# Mutating a minibinder against a Nitrosomonas PAS domain

The target is a PAS domain-containing protein from Nitrosomonas sp., possibly represented here by a single domain. Its binding site is a surface of β-strands bordered by helices and loops.

Target sequence: MNSAPMEASNTAPIEFKPIANEAFAVMIVSEQGLIYDCSEKGASLLGWMQHDLIGRSVAEVIPKLASITLLKQGRANAYLRFLSRIGHHFELIGKNDMRTTGEIFFSDVQQEGVHYLLLTIQLN

The 67-residue minibinder begins with a loop that leads into its first helix.

Starting design: MSLRLSNFNRRLLRAFLRNVLAYIRSKGRRGLLSRRDQRELIRSVERALRDEGFDVTITEEDVEEEE

Predicted complex (target, then binder):
């Protein structure tokens, strides 16, 4: 946990307020498809506790991803980005097999030669 | 693999903000977000990136993605 208090700013940046009204879940997924980290509020929106998701296959939450290579040569699969662009509604499986849908946006992130995929999930 | 706080956190922030921008543009293209609101949100994203130390100007090429 970062123990530092808010620095000079005591609030979230104002430019995030319109976006904060949207329900987003955020996940960081390894190249092999394992959930490395996720936002606590995002997990809650899917009925998951954050700690229950870490280490699971992302395909347990987003079944469509079981059949799609997530990264190609360190970059987010262009097919995934195409699905995002057209507003494809992914099935999402919540805790206890609760089902809903959402749009998902993908960005690749690299650190020290290791590639990750950051997923931003907007619930329907 | 454990996450490092320095450069990786900045890259995560950039990736998140790019995803939010992609969301805004997708809604705009589908007529689910007015052009005025879209411009306001884009400028909010640019300001957030600058506040985090990323000097970014978002162009139409950055937003439209390859066709």
């Amino acid at each position: 946990m970062n123990s530092a208090p808010m620095e000079a700013s005591n609030t979230a940046p104002i430019e995030f307020k319109p976006i904060a009204n949207e329900a987003f879940a955020v996940m960081i997924v390894s190249e092999q498809g394992l959930i490395y980290d996720c936002s606590e509020k995002g997990a809650s929106l899917l009925g998951w506790m954050q700690h229950d998701l870490i280490g699971r296959s992302v395909a347990e939450v987003i079944p469509k991803l079981a059949s799609i290579t997530l990264l190609k040569q360190g970059r987010a699969n262009a097919y995934l980005r195409f699905l995002s662009r057209i507003g494809h509604h992914f099935e999402l499986i919540g805790k206890n097999d609760m089902r809903t849908t959402g749009e998902i946006f993908f960005s690749d992130v690299q650190q020290e030669g290791v590639h990750y995929l950051l997923l931003t999930i907007q619930l329907n | 693999m454990s996450l490092r706080l320095s450069n990786f956190n900045r890259r995560l922030l950039r990736a998140f903000l790019r995803n939010v921008l992609a969301y805004i543009r997708s809604k705009g293209r589908r007529g689910l977000l007015s052009r005025r609101d879209q411009r306001e949100l884009i400028r909010s994203v640019e300001r957030a990136l600058r506040d985090e130390g990323f000097d970014v100007t978002i162009t139409e090429e950055d937003v439209e993605e390859e066709e």

All structures and binding effects here come from computation rather than experiment. Each variant adds binder mutations to the parent sequence, the best design so far, and is compared with it. Mutations carry forward only where stated.

## Phe8→Tyr, Phe16→Leu

What happens when loop residue Phe8 gains a hydroxyl and helical Phe16 becomes leucine?

Prediction: Predicted affinity decreases sharply. In the parent, Phe8 rests against target Val109, Gln111 and Tyr116, while binder Phe16 meets the target's Phe16 and Val26. The variant cannot be placed reliably, so the cause is unclear.

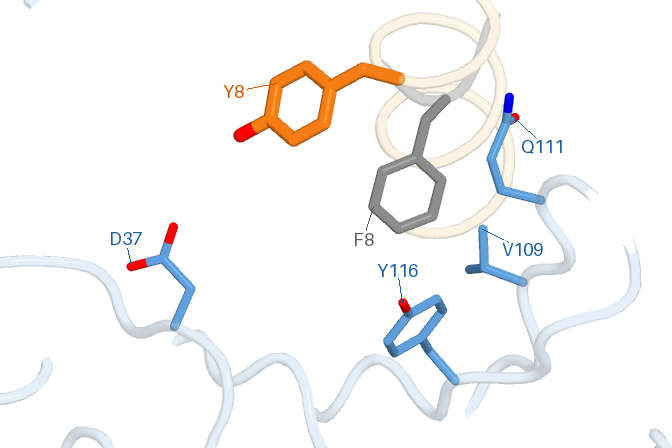
Phe8→Tyr overlaid on the parent pose, old side chain gray and new orange, with target Asp37, Val109, Gln111 and Tyr116 blue. Dashes in these pictures mark polar contacts in a single prediction; some don't hold up in repeat predictions, and the text doesn't count them.

## Asn7→Phe, Leu21→Gly

How does the binder respond to phenylalanine at 7 and glycine at 21?

Prediction: Predicted affinity increases, and this becomes the parent sequence. Neither original residue holds a steady contact. In a shifted pose, Phe7 lies against target Ile28, plausibly covering hydrophobic surface, while Gly21 stays unengaged. Their contributions cannot be separated.

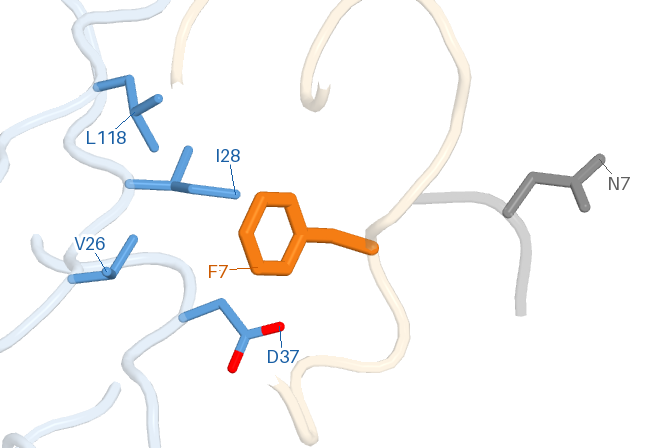
Asn7→Phe near target Val26, Ile28, Asp37 and Leu118, with the old binder overlaid on the new pose.

## Leu5→Ala, Ala22→Gly, Gly31→Ser

What follows from trimming Leu5 and Ala22 while placing serine at 31?

Prediction: A large decrease in predicted affinity follows. Position 5 loses its light touch on target Val26 and Asp37–Ser39, and Ser31 only grazes the target. Gly22 gives up most of alanine's contact with target Phe105 and, beside Gly21, may also loosen the helix.

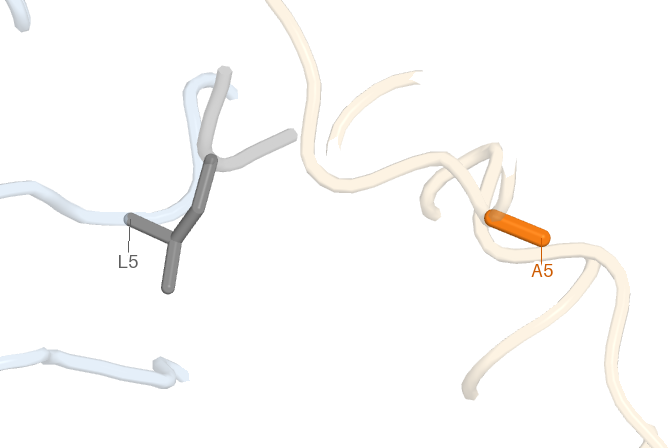
Leu5→Ala, with the old binder overlaid on the new pose and no target residue close enough to draw.

## Met1→Leu, Gly28→Arg, Asp37→Glu

What do leucine at 1, arginine at 28 and glutamate at 37 do together?

Prediction: They increase predicted affinity, and all enter the parent sequence. The pose shifts and Leu1, unlike methionine, brushes target Ile14 and Glu15. Binder positions 28 and 37 remain without steady partners, so contacts explain little.

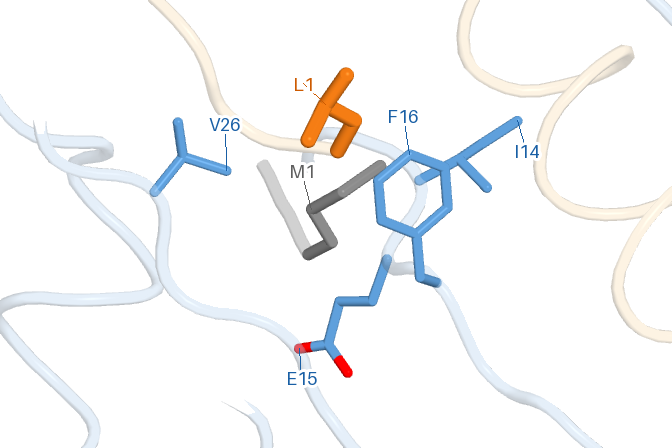
Met1→Leu near target Ile14, Glu15, Phe16 and Val26, with the old binder overlaid on the new pose.

## Leu1→Phe, Ser2→Val, Ser26→Asp

What if the chain begins with phenylalanine and valine, and helical Ser26 becomes aspartate?

Prediction: Predicted affinity decreases greatly. Ser26 hydrogen-bonds to the backbone of target Ser84 and Arg85 and touches Phe105. Aspartate loses these contacts and sits near target Glu103, probably repelling it. Phe1 and Val2 only skim the surface.

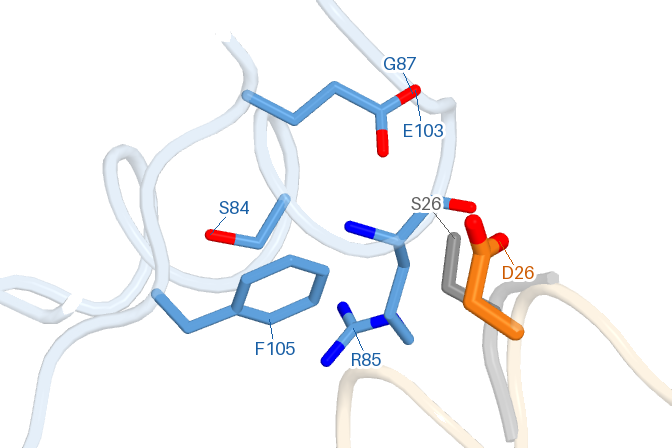
Ser26→Asp among target Ser84, Arg85, Glu103 and Phe105.

## Arg4→Tyr, Phe16→Ile, Arg30→Met

How do tyrosine at 4, isoleucine at 16 and methionine at 30 fare?

Prediction: The combination strongly decreases predicted affinity. Position 30 trades a salt bridge with target Glu103 for packing against Ile86, and position 16 moves from target Val26 to Leu118. Position 4 makes only glancing contacts either way, so the helix mutations seem likelier causes.

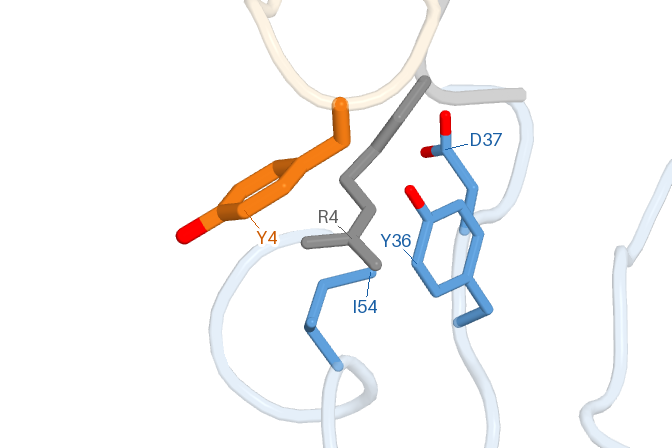
Arg4→Tyr near target Tyr36, Asp37 and Ile54, with the old binder overlaid on the new pose.

## Phe16→Val, Arg36→Lys, Glu40→Arg

What about valine at 16, with lysine at 36 and arginine at 40 in the second helix?

Prediction: Predicted affinity decreases steeply. Val16 meets target Leu118 instead of Val26, and binder Ala15 and Asn19 lose backbone hydrogen bonds with target Ser107. Positions 36 and 40 hardly engage, suggesting that the Phe16 ring helps seat the first helix.

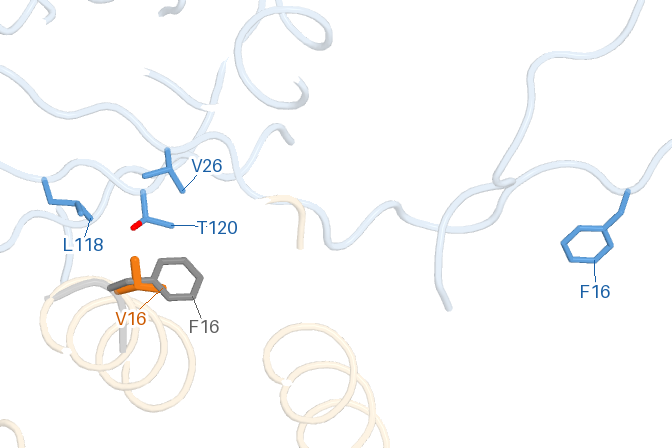
Binder Phe16→Val beside target Phe16, Val26, Leu118 and Thr120.

## Tyr23→Met, Arg36→Phe

What comes of methionine at 23 and phenylalanine at 36?

Prediction: Predicted affinity is about level, so the parent stays. Met23 keeps tyrosine's contacts with target Phe24 and Phe105, though not Gln122, so a flexible hydrophobic chain can apparently stand in. Position 36 still has no steady partner.

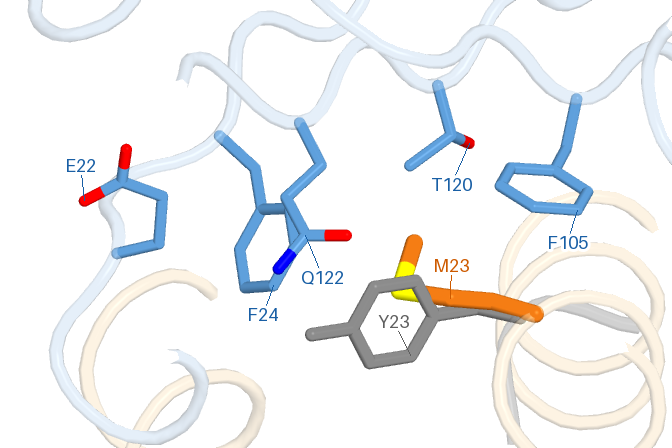
Tyr23→Met beside target Phe24, Phe105 and Gln122.

## Ala15→Tyr, Phe16→Ala

What if Ala15 grows to tyrosine while its neighbour Phe16 shrinks to alanine?

Prediction: Predicted affinity decreases severely, and no dependable pose emerges. Ala15 sits against target Leu118 with a backbone hydrogen bond to Ser107, probably leaving little room for a ring. Ala16 also lacks the ring that reaches target Val26.

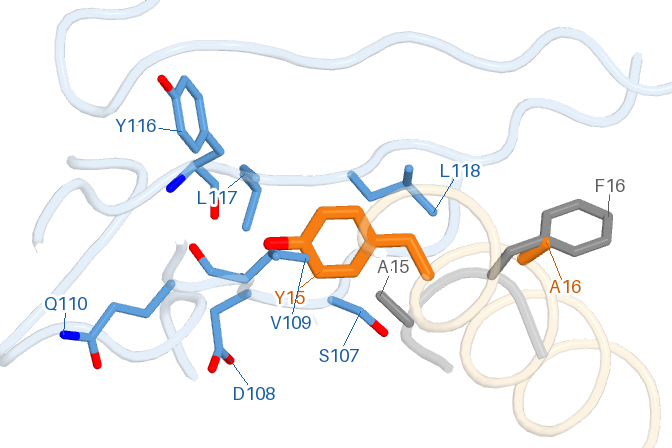
Ala15→Tyr and Phe16→Ala overlaid on the parent pose, near target Ser107, Val109 and Leu118.

## Asn9→Arg, Tyr23→Arg

How does the design respond to arginine at both 9 and 23?

Prediction: Its predicted affinity decreases. Arg23 gains a salt bridge with target Glu22 but loses tyrosine's contact with Phe24. Arg9 exchanges a hydrogen bond to target Gln111 for contact with Ile14. The new charge pair apparently cannot offset the losses.

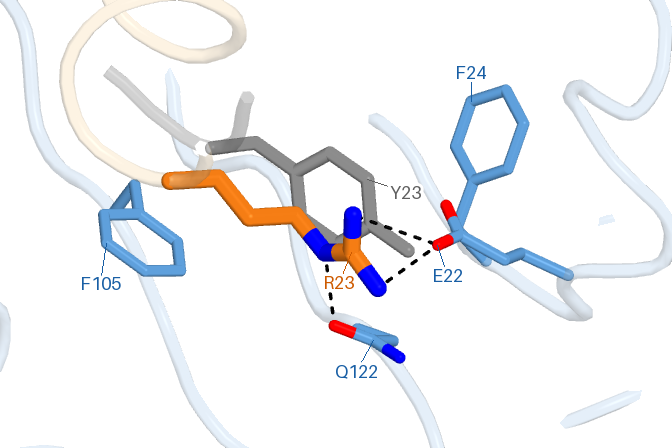
Tyr23→Arg beside target Glu22, Phe24, Phe105 and Gln122.

## Phe8→Leu, Leu13→Val

What is the effect of leucine at 8 and valine at 13?

Prediction: Predicted affinity increases, and both join the parent sequence. Neither position contacts the target steadily, before or after. The benefit may be indirect: the pose shifts, binder Leu12 reaches target Leu118, and Leu1 and Arg4 gain backbone hydrogen bonds with target Asn21 and Gln50, respectively.

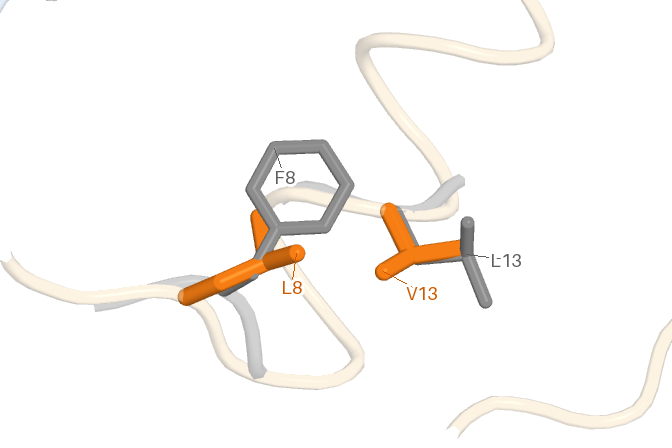
Phe8→Leu and Leu13→Val, with no target residue near enough to show.

## Leu3→Phe, Asn19→Ile

What happens with phenylalanine at loop position 3 and isoleucine at helix position 19?

Prediction: Predicted affinity decreases sharply, with no reliable placement. Leu3 only grazes the target, but Asn19 hydrogen-bonds to the backbone of target Phe105, Ser107 and Leu118 and to the Ser107 and Thr120 side chains. Isoleucine's side chain cannot form such bonds, a likely cause.

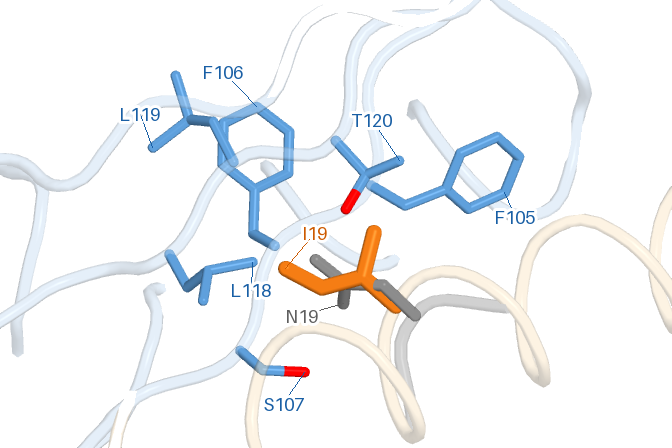
Asn19→Ile overlaid on the parent pose, among target Phe105, Ser107, Leu118 and Thr120.

## Ser2→Tyr, Glu67→Asp

What do tyrosine at 2 and aspartate at 67 do at the chain ends?

Prediction: Predicted affinity is essentially unchanged, and neither is kept. Tyr2 firms up a faint contact with target Lys41. Position 67, previously free, forms salt bridges with target Arg75 and Arg81 but approaches the like-charged Asp108. Contacts lost by binder Arg4 and Leu12 may cancel any gain.

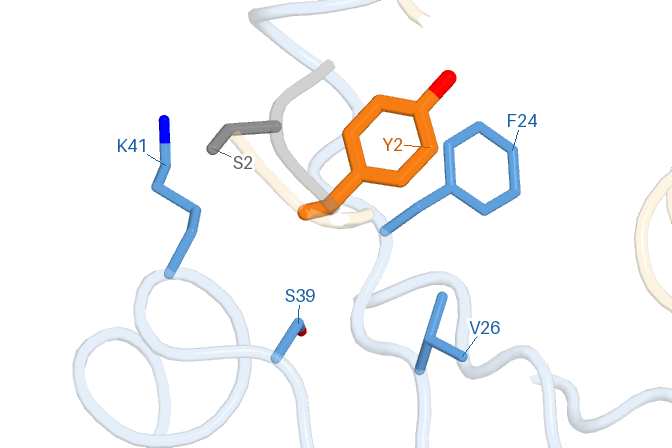
Ser2→Tyr near target Phe24, Val26, Ser39 and Lys41.

## Ala22→Arg, Lys27→Ala

What if the first helix gains arginine at 22 and trades Lys27 for alanine?

Prediction: The pair decreases predicted affinity. Arg22 still touches target Phe105 and adds hydrogen bonds, but lies near the positive target Arg81. Ala27 forfeits lysine's salt bridge with target Glu103 and hydrogen bond to Gln122. Either could be responsible.

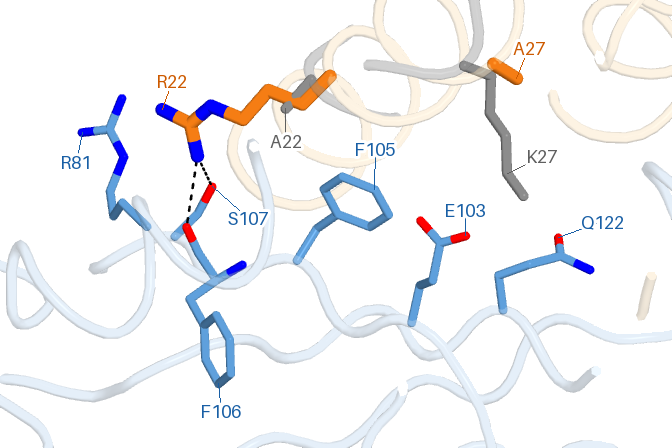
Ala22→Arg and Lys27→Ala with target Arg81, Glu103, Phe105 and Gln122.

## Ala15→Ser, Arg36→Met

How do serine at 15 and methionine at 36 compare with the parent?

Prediction: Predicted affinity decreases. Ser15 retains alanine's contacts with target Ser107 and Leu118, and position 36 stays free, so these contacts offer no explanation. A hydroxyl may be poorly suited beside leucine.

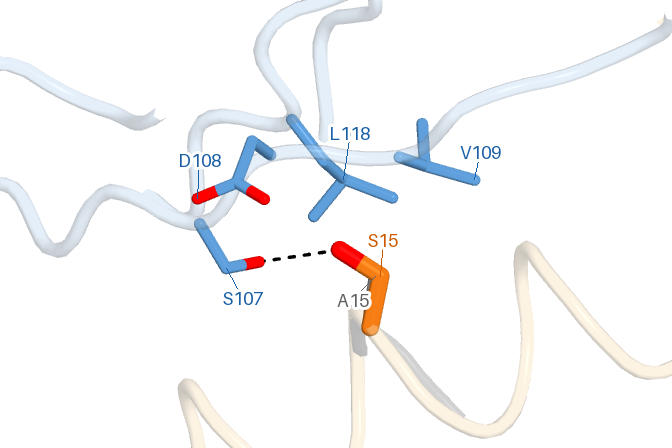
Ala15→Ser beside target Ser107, Asp108, Val109 and Leu118.

## Asn9→Asp, Leu12→Val

What results from aspartate at 9 and valine at 12?

Prediction: Predicted affinity holds roughly steady, and the parent remains. Asp9 loses the hydrogen bond to target Gln111. Val12 no longer reaches target Val109 but keeps Ile28 and Leu118, which may provide enough hydrophobic contact.

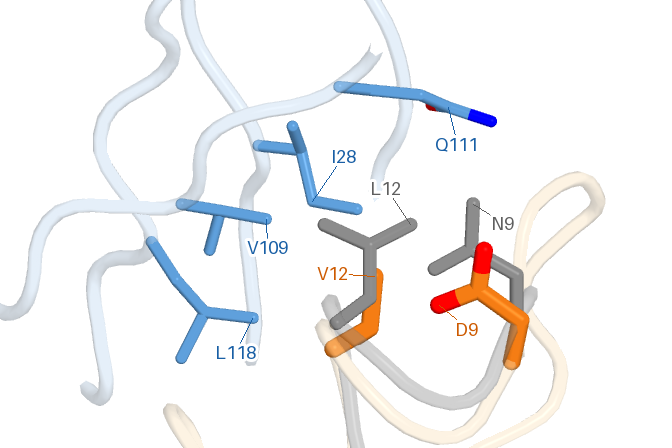
Leu12→Val and Asn9→Asp with target Ile28, Val109, Gln111 and Leu118.

## Leu5→Asn, Asn19→Val

What if Leu5 becomes asparagine while Asn19 becomes valine?

Prediction: There is a large decrease in predicted affinity. Val19 fits against much the same target strands as asparagine but without its hydrogen bonds, suggesting that packing alone is insufficient. Asn5 may share the blame, gaining hydrogen bonds to target Tyr36 and Asp37 while losing Val26, Cys38 and Ser39.

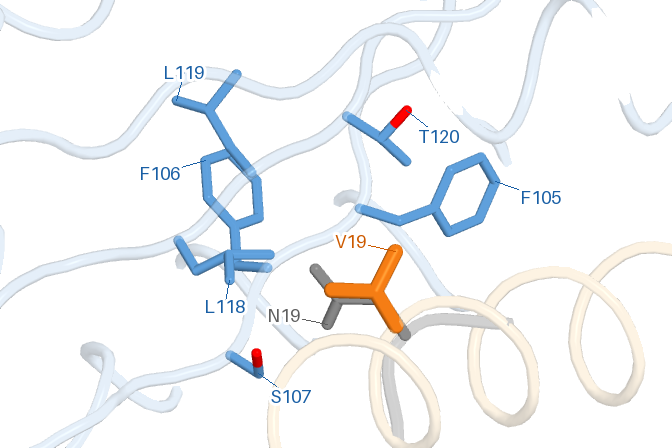
Asn19→Val among target Phe105, Ser107, Leu118 and Thr120.

## The resulting design

The best design carries Met1→Leu, Asn7→Phe, Phe8→Leu, Leu13→Val, Leu21→Gly and Gly28→Arg. Its predicted affinity is far above the starting design's, and its interface is modelled with confidence.

Final sequence: LSLRLSFLNRRLVRAFLRNVGAYIRSKRRRGLLSRREQRELIRSVERALRDEGFDVTITEEDVEEEE

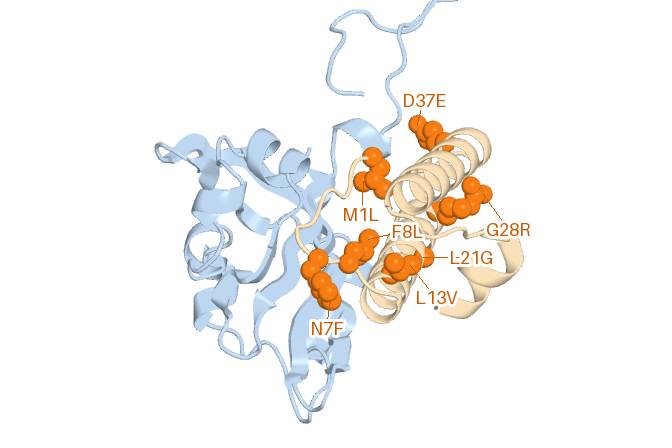
The final complex, target pale blue and binder pale orange, with side chains that differ from the start as orange spheres.

## What this target wants from a binder

The predictions favor a helix lying on the target's strands, with Asn19 hydrogen-bonding around target Ser107, Phe16 covering target Val26 and Leu118, and small alanines at 15 and 22. Hydrophobic positions 12 and 23 appear more forgiving, tolerating valine and methionine, respectively. In the loop, Leu5 suits the patch around target Val26 and Cys38.

Near target Glu103, the predictions favor neutral Ser26 and positive Lys27 and Arg30. The improving variants preserve all these residues and alter positions with no steady contact beforehand.

Because mutations come in groups, individual preferences remain inferences. Still, the predictions argue against hydrophobic replacements for Asn19, smaller nonaromatic residues at 16, larger ones at 15, aspartate at 26, and removing the positive charges that face target Glu103.